A phenylalanine on a loop just past a helix is the only aromatic residue in this site on the peptidase propeptide and YPEB domain-containing protein from Rhizobiaceae. The binder is a nanobody of 118 residues. Every structure and outcome here comes from computation, with no affinity measured.

Target sequence: MLNRLIPLALLSAILAAAPQAHADDDHLDRLRDAVSRGEVMPLSKLQDEVRRAFPGEIIKVELDEDDDRFIYEFKVLKANGRLVEIEMDAKDGRVLDVDTDDDDD

Starting nanobody, numbered sequentially along its chain: EVQLVESGGGLVQPGGSLTLSCAASGSISRFVYMAWYRQAPGKKRELVAGIMDTGSTAYMDSVKGRFTISRDNAKNSVYLQMNSLRAEDTAVYYCAAVTGDDGLKLYWGQGTLVTVSS

Computed backbone of the complex, before any changes:
Amino acid sequence: MLNRLIPLALLSAILAAAPQAHADDDHLDRLRDAVSRGEVMPLSKLQDEVRRAFPGEIIKVELDEDDDRFIYEFKVLKANGRLVEIEMDAKDGRVLDVDTDDDDD
Amino acid sequence: EVQLVESGGGLVQPGGSLTLSCAASGSISRFVYMAWYRQAPGKKRELVAGIMDTGSTAYMDSVKGRFTISRDNAKNSVYLQMNSLRAEDTAVYYCAAVTGDDGLKLYWGQGTLVTVSS
């Protein structure tokens, strides 16, 4: 295909095949592709690392997409009843952030 | 019991470098996670860099390539090498550490001021 040299006559036949269904499912397709390529670590392995590193009760797990990466978010209930939130890169299990709800000491 | 003591803060020109150090004292020998946070006036405290007991590191996007976190487990110490400093790096920097063996305990230092000013 020429970048802009053949302007319009070619367009009419090809545009009938445009894959509009792609656009509505782009984020789902990206997640499915990442899982199929093994680019998201198994949740059980990430949970094991969270339990090893941040002892407490994991009360919530979410998988999100933030810009260019998939992130697991964990909420761990501490013995004192306060929460620790851990974000992990779903690809390699790196801890990206640790946040608490008890910033006021 | 456990105390974290930061050092190395100060006044530096843009483009300059500083090394922050944090040493833990007390009868604790195992931190699963050590990190540097910072807080600029009027802003929430944010993670700058963290390092796991395995050596795995993570950095906030704005400091990648400029800052390097490292730790010395024998000294229970964590360091932050800060290069190519910018005005927006001005903040109080806090050392933080998490023990794994005594339950989930998060310890904080008192903070060290870093001012990047022309």

At the start, CDR1 places V32 against target A53 and Y33 against target V95 and V98. In CDR2, M52 meets target V95 and D53 forms a salt bridge with target R52. L104 of CDR3 lies against the phenylalanine, target F54. Each mutant is built on and compared with the reference, the best design so far.

Y33W replaces the CDR1 tyrosine that rests on target V95 and V98. Predicted affinity increases greatly, and this mutant becomes the reference. The tryptophan keeps both valines and adds target D97, while the backbones of binder G103 and L104 gain hydrogen bonds to target K78. An aromatic face without tyrosine's hydroxyl probably suits this valine patch better.

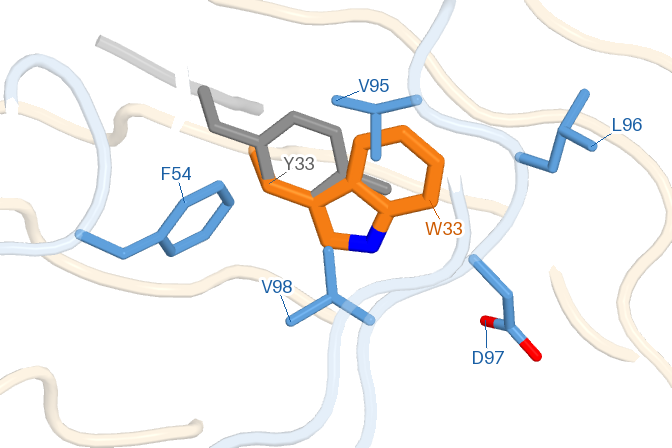
Y33W beside target F54 and V95 to V98, with the old side chain gray, the new one orange and target residues blue. Here and below, any dashes link polar atoms that lie close in one sampled model; the discussion ignores those that don't recur across predictions.

V32L lengthens the neighboring CDR1 residue, which now touches target A53 and F54 at the end of the helix. The mutant is a far poorer predicted binder and is set aside. The modelled complex has no reliable arrangement, so new contacts cannot be read. Leucine branches farther from the backbone than valine, a shape that may fit badly here.

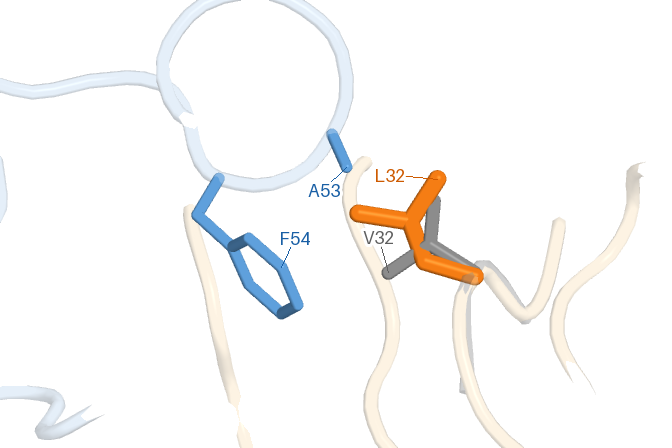
V32L laid onto the reference pose, near target A53 and F54.

M52E puts a carboxylate in place of the CDR2 methionine lying against target F54 and V95. This is predicted to be severely damaging, and the methionine stays. The nanobody can no longer be placed with confidence. Burying a charge against nonpolar side chains is a likely cost.

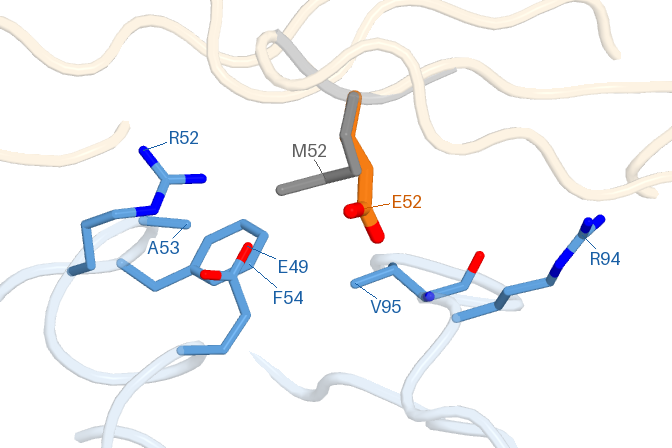
M52E superimposed on the reference pose, with target E49, R52, F54 and V95.

In CDR3, L106K exchanges a leucine that contacts target T100 for lysine. The substitution is predicted to improve binding and joins Y33W in the reference. Lysine keeps that contact, forms salt bridges with target D99 and D103, and hydrogen bonds to the backbone of target V98, while binder Y37 loses its own bond there. A long, positive side chain plausibly complements the target's acidic tail.

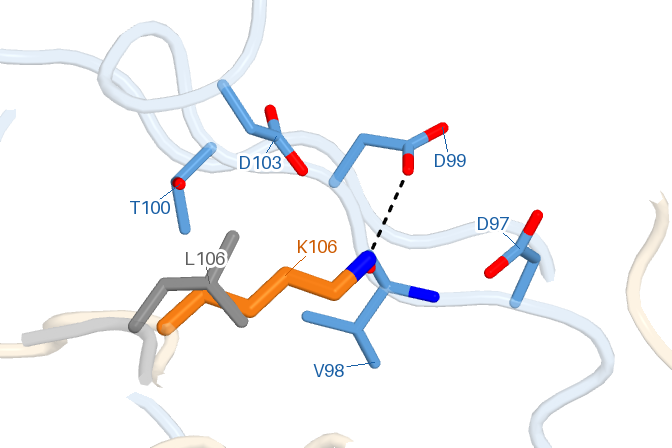
L106K alongside target D97, V98, D99, T100 and D103.

A58Y and G100A come together. Binder A58, in CDR2, sits on target L96, and G100, in CDR3, grazes target A53 and P55. The pair is predicted to be tolerated, without a gain that would change the reference. The tyrosine stays on target L96, the alanine has no lasting contact, and binder D61 gains a salt bridge with target R69. The separate effects of the substitutions are unknown.

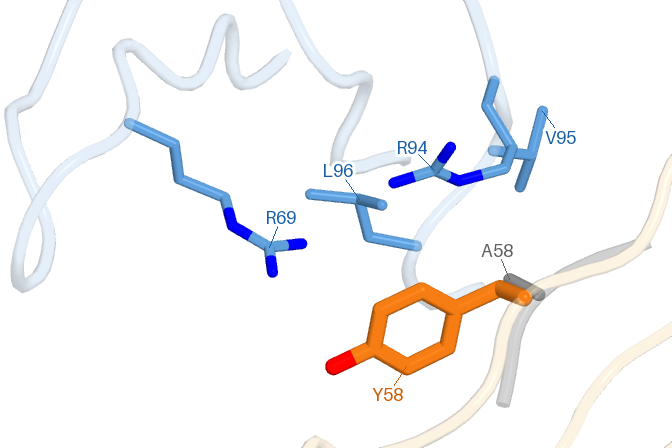
A58Y with target R69, R94, V95 and L96.

V32I and W33L alter adjacent CDR1 residues, the valine on target A53 and F54 and the tryptophan on target V95, D97 and V98. Predicted affinity decreases sharply, and neither is kept. No dependable model of the complex emerges. Losing the aromatic ring may be responsible, as may the bulkier branched residue beside it.

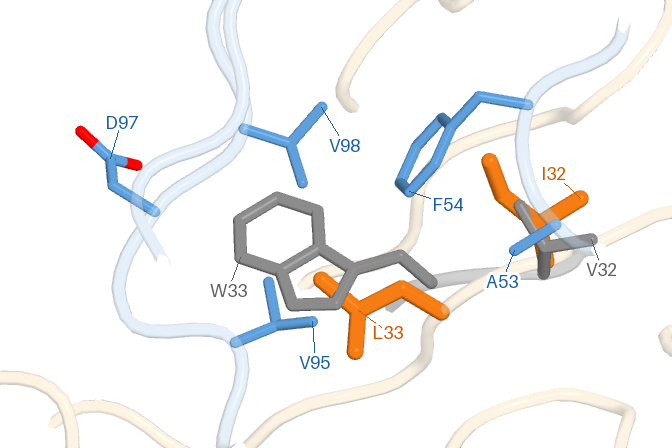
V32I and W33L, shown with target A53, F54, V95, D97 and V98.

D102P brings proline to a CDR3 position where aspartate only brushes target K78. Predicted affinity is essentially unchanged, as is the reference. Proline makes no persistent contact with the target, and the loop seems able to accept its restricted backbone.

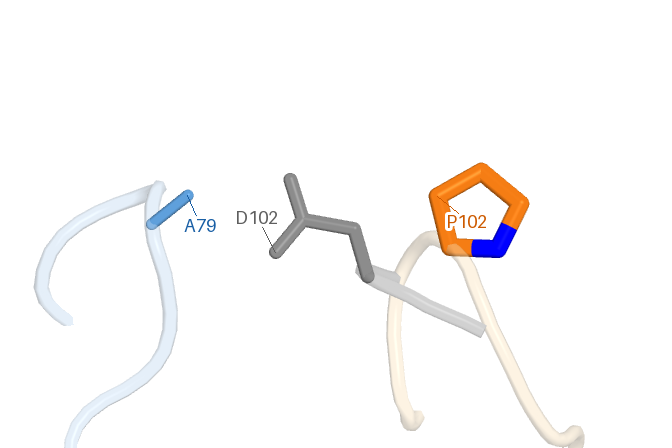
D102P near target A79.

M52D places a short acidic side chain where the CDR2 methionine covers target F54 and V95. It is predicted to impair binding and is dropped. Aspartate still reaches target V95 but not F54. Binder V32 also loses target A53, and binder K106 loses its salt bridge to target D99. As with glutamate, a charge appears ill suited to this nonpolar patch, though the contacts do not explain why aspartate costs less.

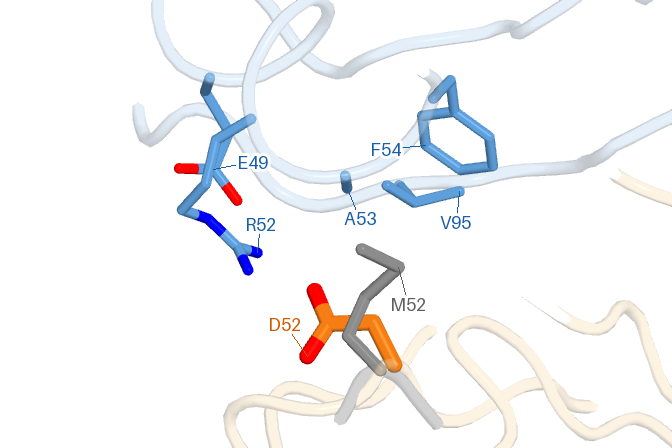
M52D among target E49, R52, A53, F54 and V95.

D102N removes the charge from the CDR3 aspartate that lies just within reach of target K78. This is an equally good predicted binder, near enough, and the reference stands. Asparagine finds no stable partner. The salt bridge from binder K106 to target D99 disappears, which suggests that this particular pairing is dispensable.

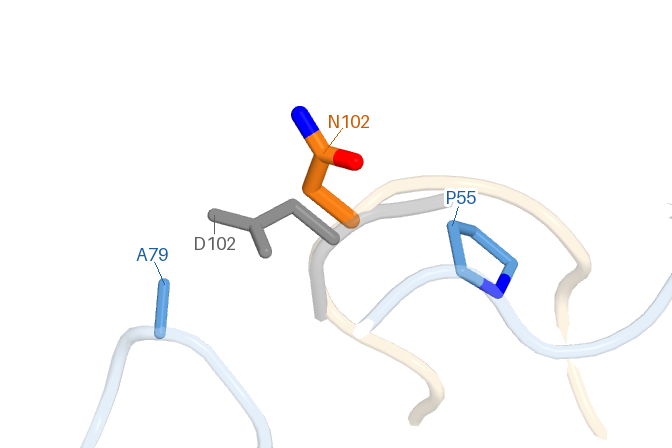
D102N with target P55 and A79.

W33F trims the CDR1 ring that spans target V95, D97 and V98. The substitution is predicted to be tolerated, and the reference retains tryptophan. Phenylalanine touches the same residues. Since it matches tryptophan where tyrosine earlier fell well short, a hydrophobic ring free of a hydroxyl probably matters more than ring size.

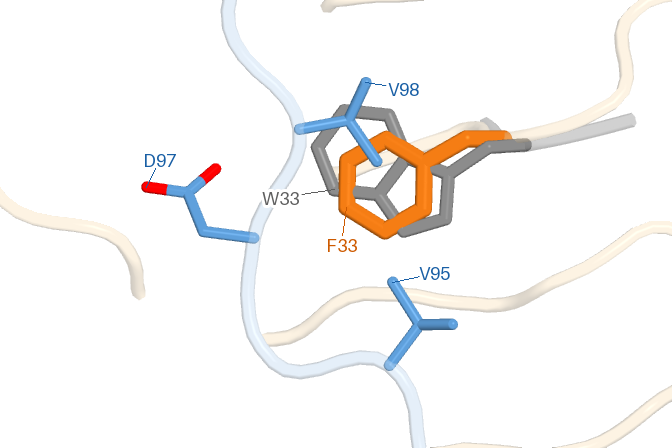
W33F against target V95, D97 and V98.

A58W sets tryptophan in place of the small CDR2 residue on target L96. The result is a poorer predicted binder, so alanine remains. The new ring still meets target L96, but framework L47 of the binder loses its contact with target D97. So large a side chain may nudge the framework away from the strand.

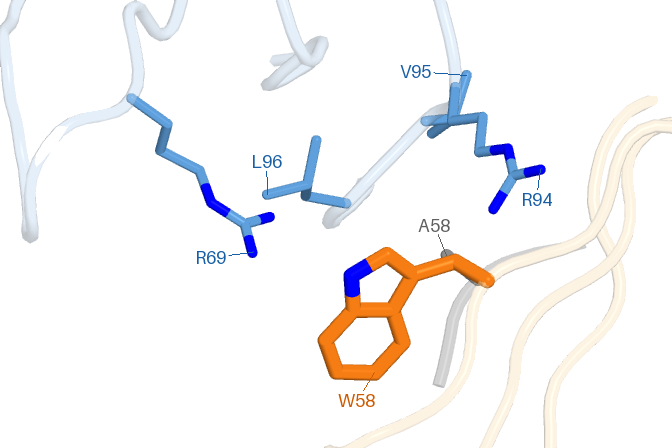
A58W next to target R69, R94, V95 and L96.

D101Y makes an aromatic residue of a CDR3 aspartate that skims target P55. Predicted affinity holds about level, and the substitution is not carried forward. Tyrosine makes only glancing contact with target P55 and K78, presumably burying too little surface to matter.

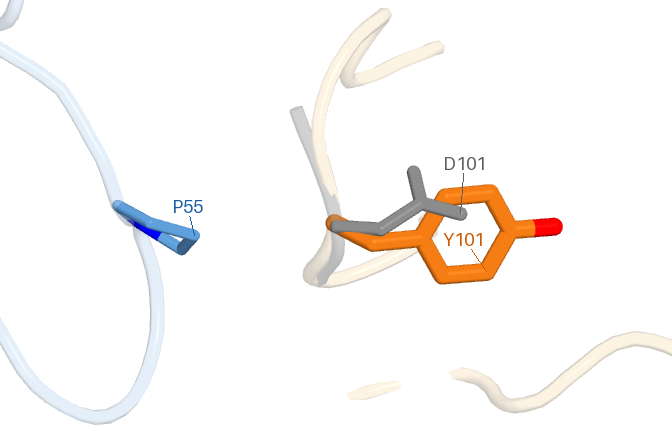
D101Y beside target P55.

A58G removes the CDR2 methyl group on target L96, while G100E adds an acidic side chain where CDR3 passes lightly over target A53 and P55. Together they are predicted to be neutral, leaving the reference as it is. The glycine scarcely reaches target V95 and L96, and the glutamate holds no contact. Binder Y37 regains its hydrogen bond to the backbone of target V98 as binder K106 loses its salt bridge to target D99, so small effects may cancel.

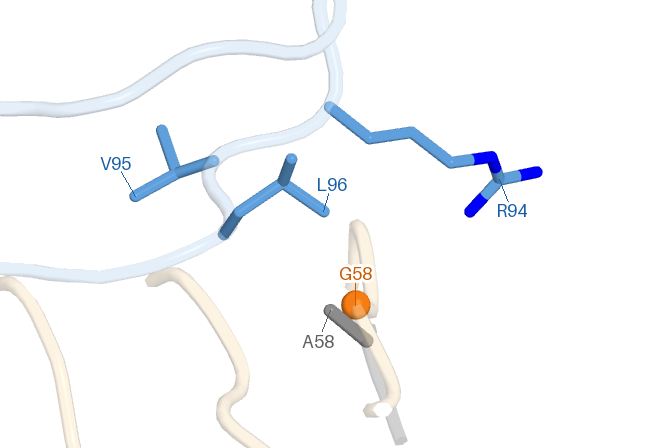
A58G with target R94, V95 and L96.

D102K reverses the charge of the CDR3 residue in marginal contact with target K78. There is no appreciable change in predicted affinity, and aspartate is retained. Lysine does not settle on any target residue. With proline and asparagine behaving alike, this side chain probably faces solvent.

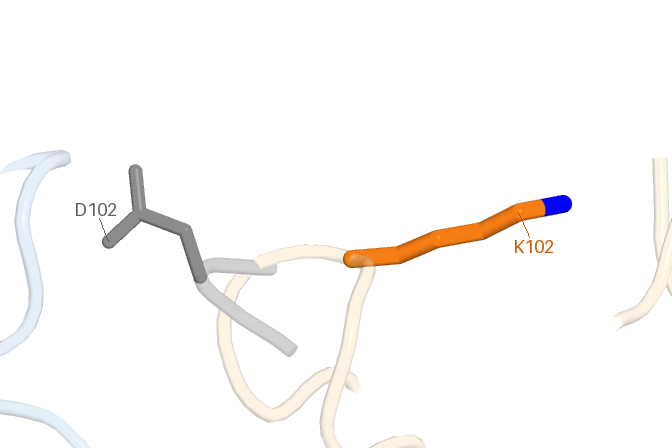
D102K with the reference binder laid onto the new pose, and no target residue near enough to draw.

V98S puts a small polar residue in place of the binder's CDR3 valine, which rests against the target's own V98. This is predicted to impair binding severely and is rejected. Serine hardly reaches the target valine, binder V32 loses target A53, and the salt bridge from binder K106 to target D99 goes. The binder's valine likely fills part of a hydrophobic core that steadies the surrounding loops.

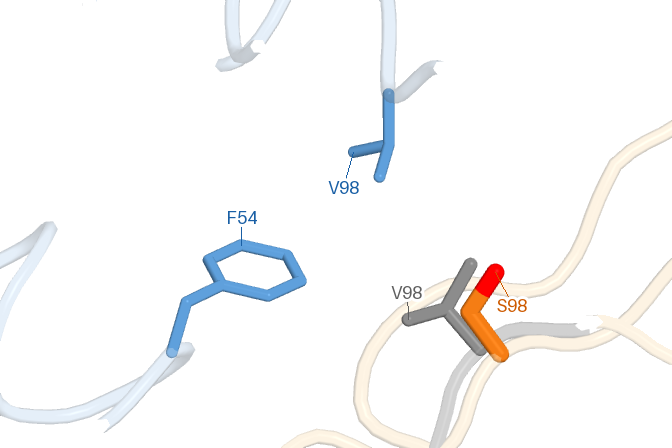
Binder V98S facing target F54 and V98.

T57E introduces an acid in CDR2, where the reference threonine has only a faint contact with target R94. The mutant is a comparable predicted binder and is not adopted. Glutamate's contact is just as faint, and no salt bridge forms. Opposite charges seem to offer little unless the geometry brings them together.

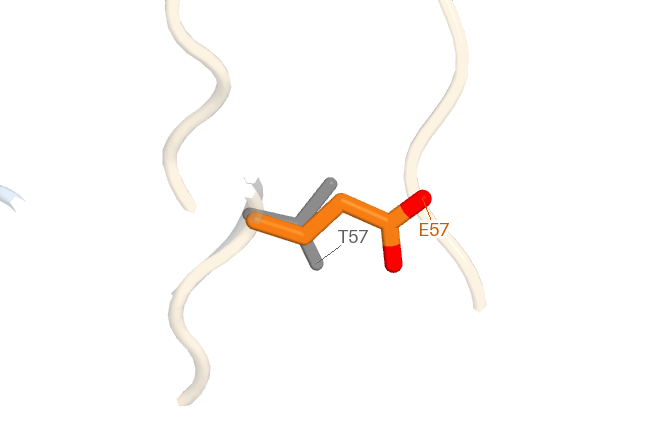
T57E, with no target residue within drawing distance.

V32M and G103T change CDR1 and CDR3 at once. The valine lies on target A53 and F54, and the glycine's backbone hydrogen bonds to target K78. The combination is predicted to be advantageous and becomes the reference. Both new residues preserve those contacts, and binder W33 and V98 now also press against target F54. Flexible, unbranched methionine may fit where leucine does not, or threonine may steady CDR3, but neither substitution is tested alone.

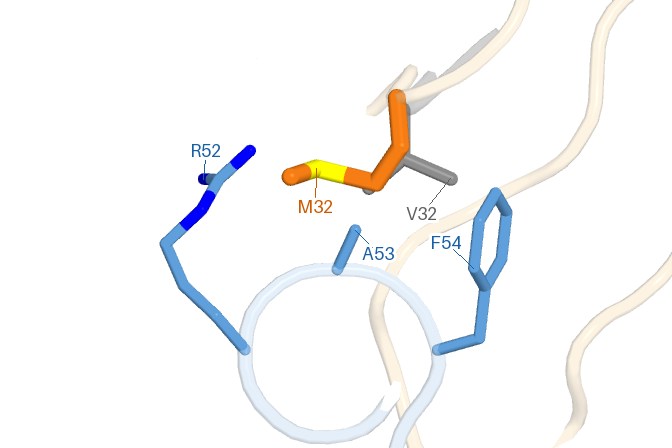
V32M beside target R52, A53 and F54.

The best design overall carries V32M, Y33W, G103T and L106K. It is a far better predicted binder than the start, and its interface is modelled with confidence.

Final sequence: EVQLVESGGGLVQPGGSLTLSCAASGSISRFMWMAWYRQAPGKKRELVAGIMDTGSTAYMDSVKGRFTISRDNAKNSVYLQMNSLRAEDTAVYYCAAVTGDDTLKKYWGQGTLVTVSS

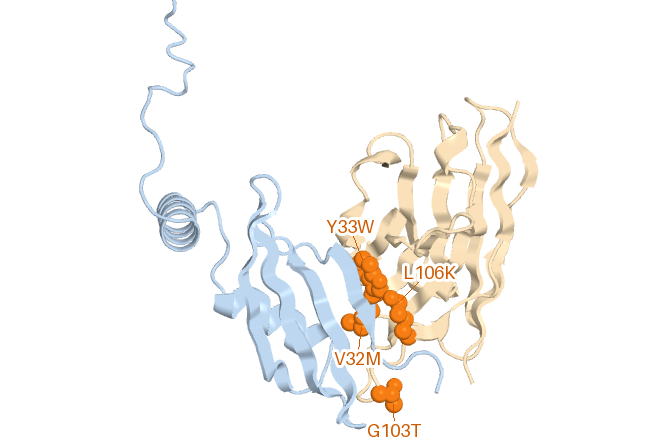
The whole final complex, with the target pale blue, the binder pale orange and the side chains that differ from the start as orange spheres.

Against this target, the predictions favor a hydrophobic cluster over target F54, V95 and V98. Binder position 33 does best with tryptophan or phenylalanine, position 52 with methionine rather than an acid, and position 98 with valine rather than serine. Position 32 appears sensitive to shape: valine serves, as does methionine in the company of G103T. Binder L104 also covers target F54, although it is never varied.

Around that cluster, the favored design has lysine at binder position 106, reaching the target's acidic tail and strand backbone. It also keeps backbone hydrogen bonds from binder positions 103 and 104 to target K78. Binder positions 57 and 100 to 102 accept the substitutions tried with no predicted gain, though position 100 changes only in pairs. The predictions argue against negative charge at binder position 52, serine at 98, leucine at 32, tyrosine at 33, tryptophan at 58, and the pairing of V32I with W33L.